How do you grip a helix that offers greasy side chains right beside an acid, with a charged, polar loop next door? That was the problem posed by this site on the protein ref(2)P-like from Anastrepha ludens. The structures and outcomes here are a model's predictions, unverified by experiment.

The target, possibly a single domain: MTPLKITFANAIRKLNFYIRNRPQDYECLKQQLDYHLFGRRNLPKCELELYWIDQDSDEIYVLNSDDYIVFQYKCGAEGHLFAVPKAVKNEGKET

The starting nanobody: QVQLVESGGGLVQAGGSLRLSCAASGSIYKLVYMGWYRQAPGKQREVVATSLLNGTINYADSVKGRFTISRDNDKNTVDLQMNNLKPEDTADYYCRAMTEDRGGDYYSYWGQGTQVTVSS

Predicted starting complex, target first:
Amino acid sequence: MTPLKITFANAIRKLNFYIRNRPQDYECLKQQLDYHLFGRRNLPKCELELYWIDQDSDEIYVLNSDDYIVFQYKCGAEGHLFAVPKAVKNEGKET
Amino acid sequence: QVQLVESGGGLVQAGGSLRLSCAASGSIYKLVYMGWYRQAPGKQREVVATSLLNGTINYADSVKGRFTISRDNDKNTVDLQMNNLKPEDTADYYCRAMTEDRGGDYYSYWGQGTQVTVSS
């Protein structure tokens, strides 16, 4: 059993919590974040940018299933993901 | 170029056992991930069991205690021993692998799948 630390931050709030059983794939990760942030804590639903900090202090983004596999491979037992609201463009109405 | 070939699927009665095997072939520097996924009709593909090169192994809650993933790094194979099979385990099972090249880039591959049918 390997937990996953989550740090969520928006303009108003910063939250730190653990997902007790580390999500096994990207889809499970997205479902667990949805539950913990938008379900239990009733935060306004939004798209999230996800990233982790590697050994070189670089921000490494998790955009898809492959990126999450790399995160699991690199982080070992001490996994920590950061989640921030994604900047949103007006869809279909920009020129 | 990496190819994944699954084998071992078939029809089995509930309570029975099957062993799936997946062999990765081609030019491989590091095989950092091998895992099994499944997709039942009308459902999304889901992870079943995964094995990372760093020794991490994970199972879906629905298969814990019944399925065992094992990996042979010399042969670049991953097996899934499936015991106490239930009708809800019926699905196409897919092997997935991720390689790391000498430059540190990662590449993902899928097998074509093998059908498992568990009759009641």

Numbering runs sequentially along each chain, not by an antibody scheme. The target's helix presented S65, D66, I69, V70, Q72, Y73 and K74, while its loops supplied R22, Q24, D25 and G76. Every substitution was in the binder, and each variant was built on the running best and compared with it.

## Variant 1: R96K+M98F

In CDR3, R96 hydrogen-bonded to target S65, paired with D66 and touched I69, while M98 lay against target D66, I69 and V70. My guess from the model is that R96K+M98F greatly weakened binding. No reliable complex emerged, so neither substitution could be blamed individually.

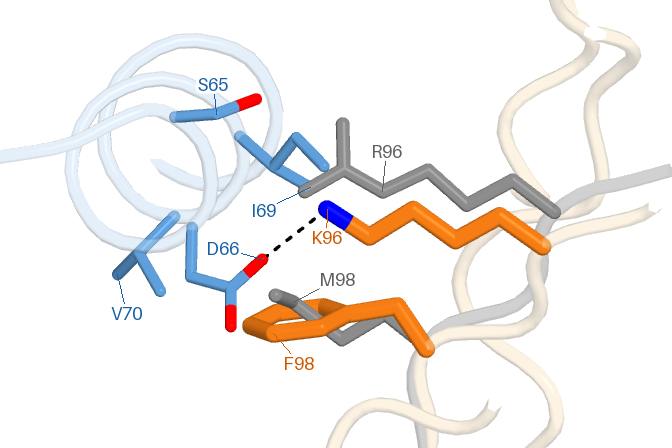
R96K+M98F near target S65, D66, I69 and V70, with old side chains gray, new ones orange and target residues blue. Only one of the repeated predictions is pictured each time, with dashes for its possible hydrogen bonds; the text follows the consensus of the predictions, so the two can differ.

## Variant 2: N54D+Y59G+S108A

N54 hydrogen-bonded to the backbone of target Y73, the Y59 backbone to target Q24, and S108 to target D66. Bottom line on this trio: much poorer predicted binding. The model could not place the binder reliably, perhaps because side-chain hydrogen-bond donors had been removed.

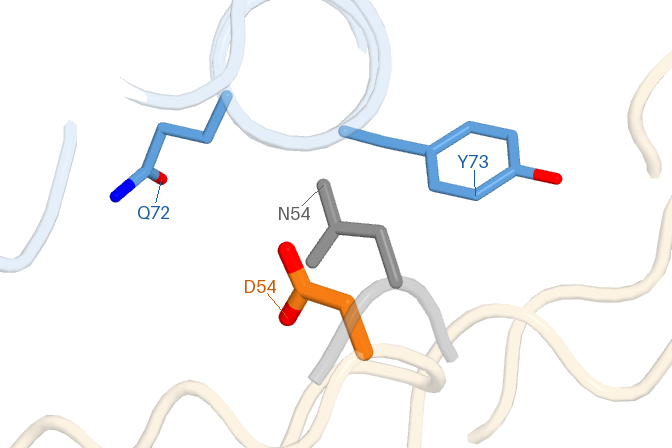
N54D beside target Q72 and Y73.

## Variant 3: L52W+N54M

In CDR2, L52 rested on target Q72 and Y73, and N54 also held Y73. If L52W+N54M were made, binding would probably be compromised. W52 additionally reached target I69, but M54 made no lasting contact. Losing asparagine's hydrogen bond may have outweighed the extra packing.

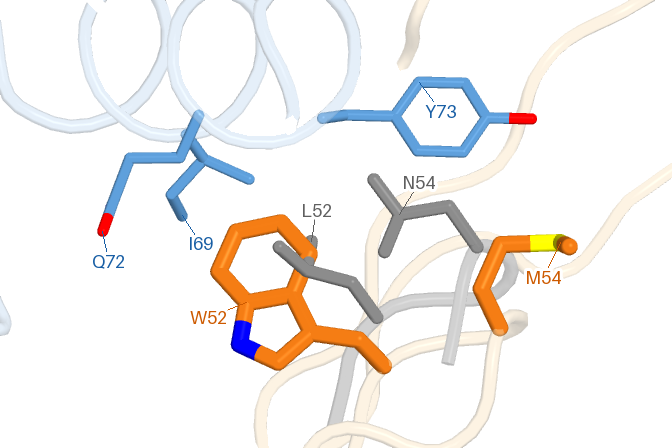
L52W+N54M with target I69, Q72 and Y73.

## Variant 4: L52H+N54V+Y59N

The same pair changed again, along with Y59, the partner of target Q24. This combination likely disfavored complex formation strongly. H52 touched target I69 and Q72 but left Y73, which V54 only grazed, suggesting a loosened hold on that ring. N59 kept the backbone bond, which needs no particular side chain.

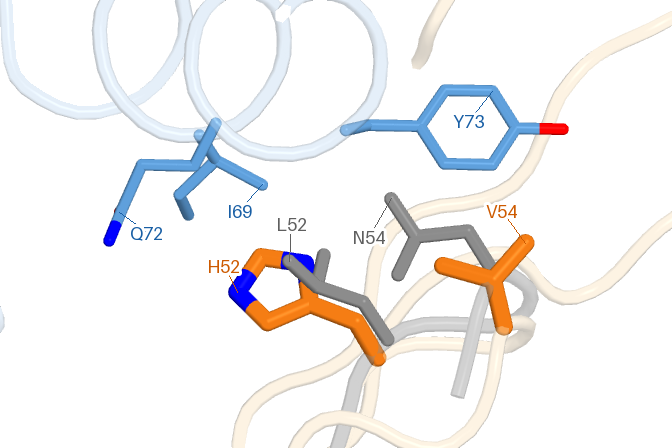
L52H+N54V with target I69, Q72 and Y73.

## Variant 5: V32I+T56L

V32 in CDR1 leaned on target Y73, while T56 in CDR2 had no consistent partner. My guess is that V32I+T56L strengthened binding, as modelled, and it became the running best. I32 stayed on Y73 and L56 reached target G76. Glycine leaves its backbone accessible, plausibly giving the longer leucine a surface to cover.

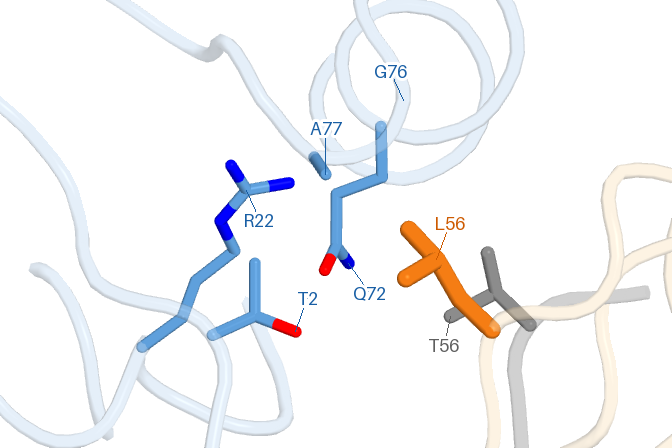
T56L among target T2, R22, Q72, G76 and A77.

## Variant 6: L53V+E100S

L53 in CDR2 and E100 in CDR3 only brushed target Y73. The bottom line was poorer computed binding. S100 lost contact, while V53 and binder K30 engaged Y73. However, N54 stopped packing there and L56 left target G76, so the rearrangement apparently cost more than it earned.

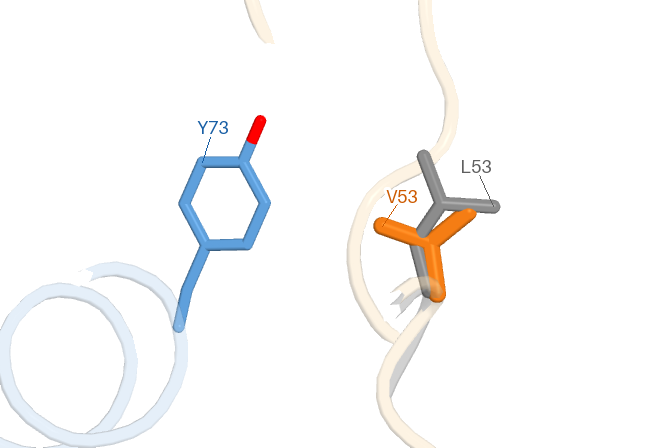
L53V beside target Y73.

## Variant 7: Y33G+L56M

Y33 in CDR1 covered target I69, and L56 covered target G76. With Y33G+L56M, binding would probably be about the same, so the running best stayed. G33 lost contact and Y59 lost its backbone bond. Possibly in compensation, M56 added target Q72, L53 settled on target Y73, and R96 on target I69.

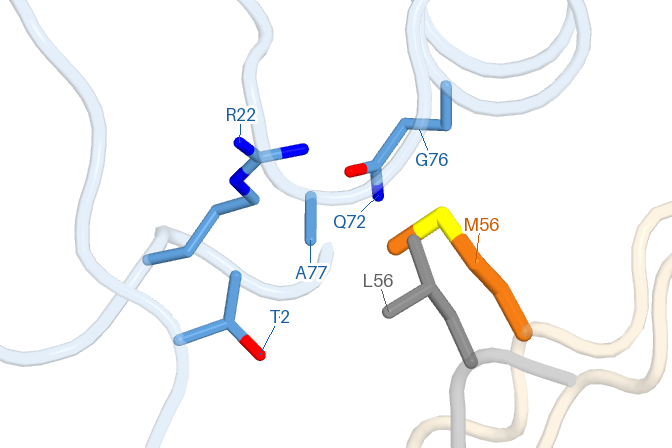
L56M among target T2, R22, Q72, G76 and A77.

## Variant 8: T50Q+N58D

In CDR2, T50 had no regular contact, and N58 skimmed target Q24 and Q72. T50Q+N58D likely favored complex formation, and both were carried forward. Q50 hydrogen-bonded to the backbone of target Q24, while D58 touched Q24 and formed a salt bridge with target R22. Longer reach and complementary charge may both have helped secure this loop.

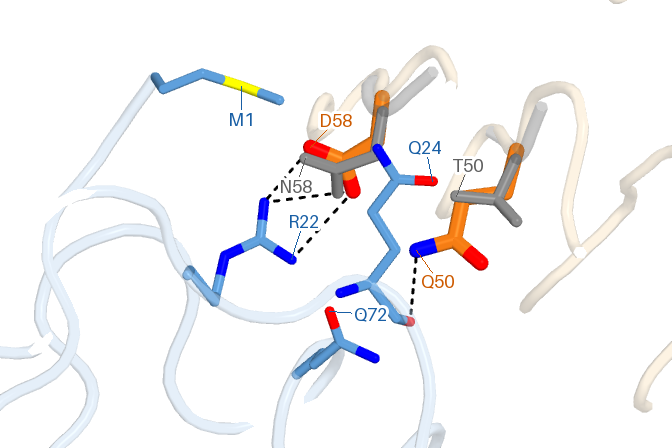
T50Q+N58D near target R22, Q24 and Q72.

## Variant 9: M98E+Y106L

M98 spanned target D66, I69 and V70, and Y106, also in CDR3, covered target V70 and Y73. My reading of the prediction is that M98E+Y106L weakened binding severely. No dependable structure resulted. Putting an acid near D66 while removing an aromatic ring was a plausible cause.

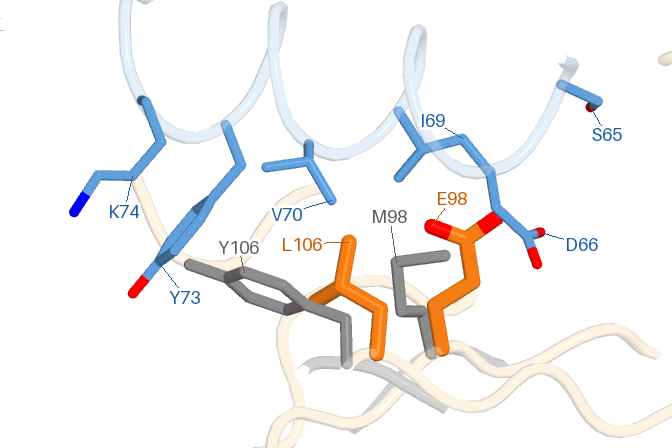
M98E+Y106L overlaid on the earlier design's pose, near target D66, I69, V70 and Y73.

## Variant 10: I32A+L53R

I32 and L53 both pressed against target Y73. Bottom line on I32A+L53R: far poorer modelled binding. A32 and R53 still touched that residue, so the contacts did not explain the drop.

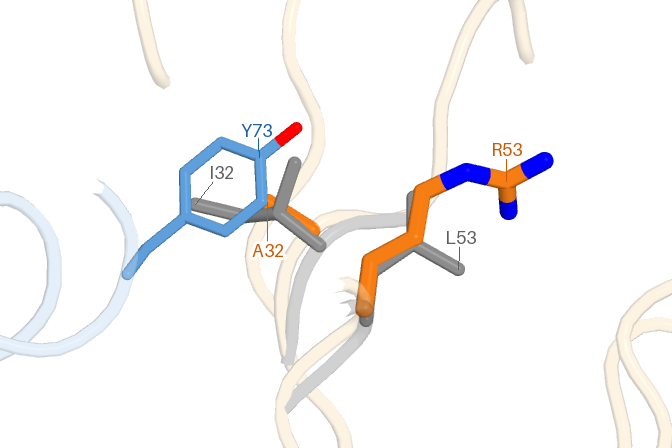
I32A+L53R around target Y73.

## Variant 11: Y33E+D58R

Y33 sat on target I69, and D58 paired with target R22. If these substitutions were made, binding would probably suffer badly. E33 still touched I69, but R58 put a positive charge beside R22, and binder Q50 and R96 lost hydrogen bonds. Repulsion likely contributed, as might an acid against a hydrophobic side chain.

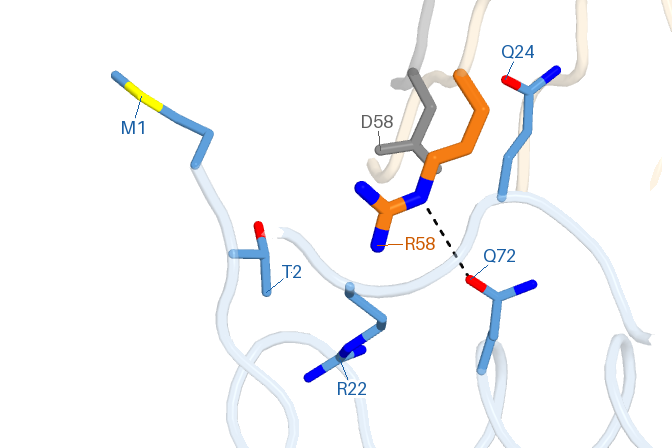
D58R near target R22, Q24 and Q72.

## Variant 12: I32V+L52F+Y106F

All three old residues touched target Y73, with L52 also on target Q72 and Y106 on target V70. The combination likely favored complex formation and became the running best. Those contacts survived, including at the restored V32, while F52 added target I69 and F106 added target K74. Broader coverage of the helix may explain the gain, though no substitution was tested alone.

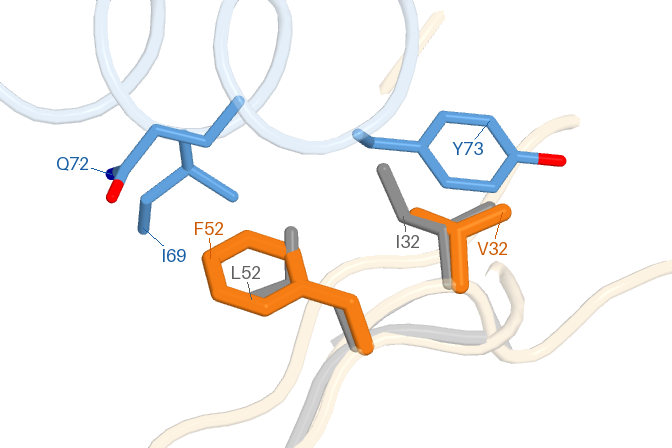
I32V+L52F with target I69, Q72 and Y73.

## Variant 13: N54T+R96K+E100M

N54 now bonded to the backbone of target Q72 and Y73, R96 held target S65, D66 and I69, and E100 grazed target Y73 and K74. My guess is that predicted binding was essentially unchanged, and the variant was not kept. T54 and K96 gave up those hydrogen bonds, and M100 stayed peripheral. Retaining the Y73 packing and the D66 salt bridge may have sufficed, which casts suspicion on M98F in variant 1.

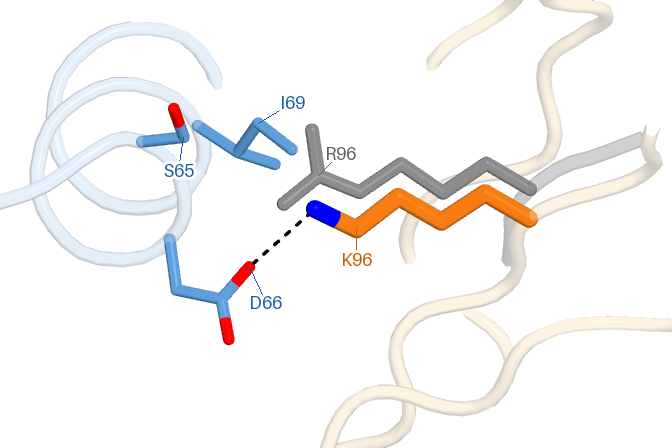
R96K beside target S65, D66 and I69.

## Variant 14: Q50T+F106Q

Q50 held the backbone of target Q24, while F106 spanned target V70, Y73 and K74. The bottom line here was much poorer expected binding. Q106 kept only V70, T50 hardly reached Q24, and D58 and Y59 lost their polar links to the target loop. Both sides of the interface seemed to loosen.

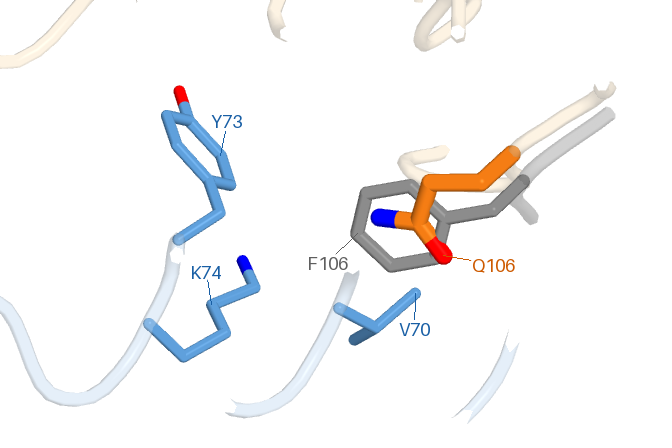
F106Q with target V70, Y73 and K74.

## Variant 15: F52E+L56P

F52 covered target I69, Q72 and Y73, and L56 lay on target G76. With F52E+L56P, binding would probably be severely compromised. E52 merely skimmed the helix, P56 lost contact, and N54 let go too. New hydrogen bonds from D58 and E100 apparently could not replace that packing, and proline may have distorted CDR2.

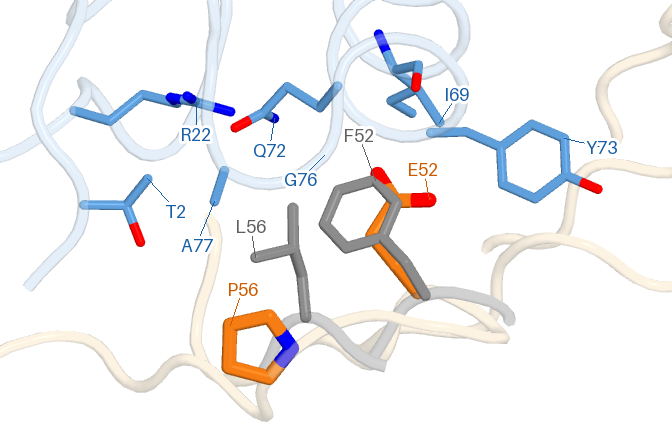
F52E+L56P near target I69, Q72, Y73 and G76.

## Variant 16: L53W+L56D

L53 by now only brushed target Y73, while L56 covered target G76. L53W+L56D likely disfavored complex formation by a wide margin. W53 gained nothing, D56 barely reached target R22 and G76, and D58 lost its salt bridge. A second acid so near D58 may have disturbed that pairing.

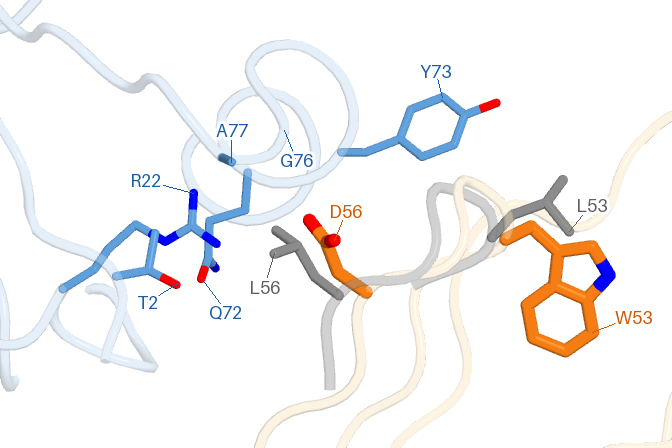
L53W+L56D near target R22, Y73 and G76.

## Variant 17: Y33R+N54R+L56I

Y33 contacted target I69, N54 the helix backbone, and L56 target G76. My guess, going by the model, is that these substitutions weakened binding drastically. No trustworthy arrangement was found. Bulky, charged arginines may have fitted poorly against the helix.

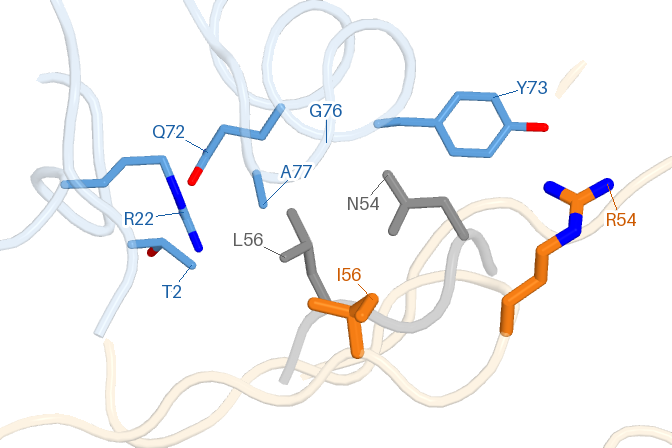
N54R+L56I overlaid on the earlier design's pose, near target Q72, Y73 and G76.

## Variant 18: Y33G+Y59K

Y33 rested on target I69, and the Y59 backbone bonded to target Q24. Bottom line on Y33G+Y59K: far poorer predicted binding, with no convincing complex. Y33G had been tolerated in variant 7, so lysine near target R22 was a suspect, although the surrounding design had also changed.

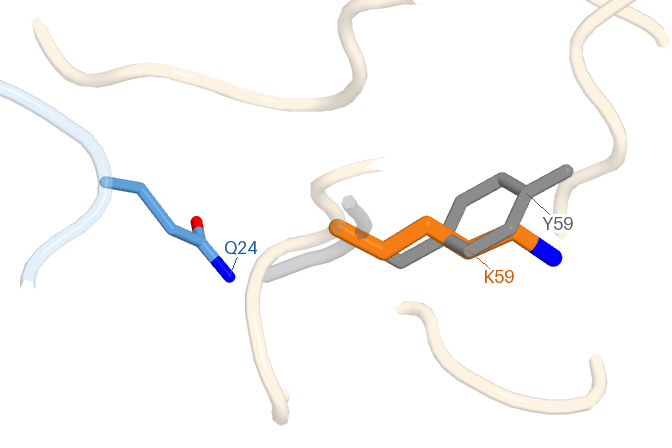
Y59K overlaid on the earlier design's pose, beside target Q24.

## Variant 19: V32F+L56Q

V32 touched target Y73, and L56 touched target G76. If V32F+L56Q were made, binding would probably be weaker. F32 stayed on Y73 and Q56 hydrogen-bonded to target R22, but the D58 salt bridge vanished, as did contacts from N54 to target Q72 and M98 to target V70. Glutamine may have competed with D58 for the arginine.

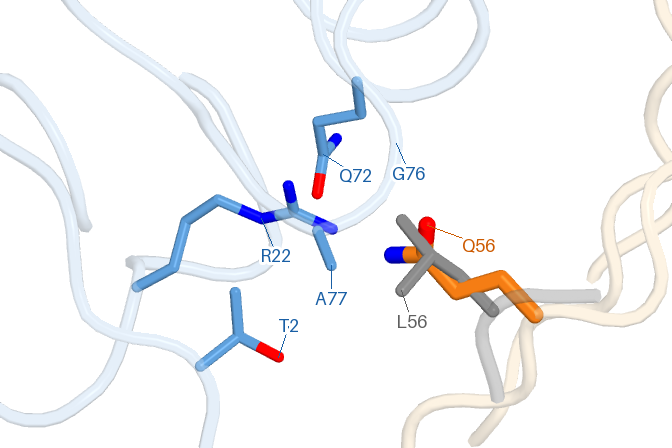
L56Q among target T2, R22, Q72, G76 and A77.

## What this target wants

The overall best was variant 12, predicted to bind far better than the start. It carried T50Q+L52F+T56L+N58D+Y106F, with position 32 back at valine.

Its sequence: QVQLVESGGGLVQAGGSLRLSCAASGSIYKLVYMGWYRQAPGKQREVVAQSFLNGLIDYADSVKGRFTISRDNDKNTVDLQMNNLKPEDTADYYCRAMTEDRGGDFYSYWGQGTQVTVSS

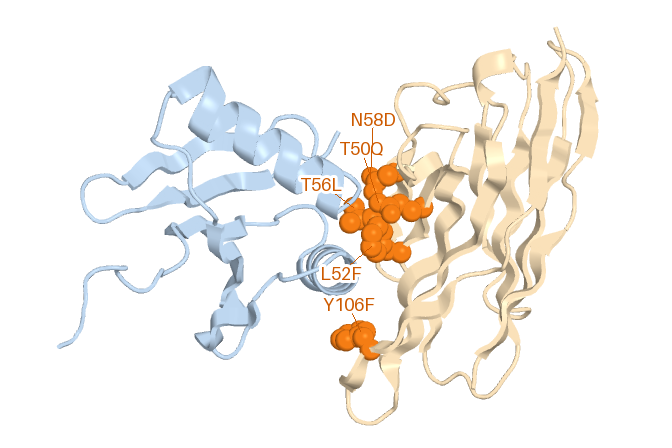
The final complex, with the target pale blue, the binder pale orange and side chains that differ from the start as orange spheres.

The predictions favor hydrophobic cover over target I69, V70 and Y73, supplied by phenylalanines at binder positions 52 and 106 together with V32, Y33 and M98. Near target G76, they favor a fairly long nonpolar side chain at binder position 56, such as leucine or possibly methionine.

Around that core, they favor matched charges: a base at binder position 96 for target D66, and an acid at 58 for target R22. Hydrogen bonds complete the rim, from Q50 and the Y59 backbone to target Q24, from S108 to target D66, and from N54 to the helix backbone, although threonine at 54 was tolerated in one combination.

Because substitutions always came in groups, the warnings are inferences. The predictions argue against charged residues at binder positions 33, 52 and 98, against losing the ring at 106, against a positive charge at 58, and against polar replacements at 56 that may unsettle the salt bridge to target R22.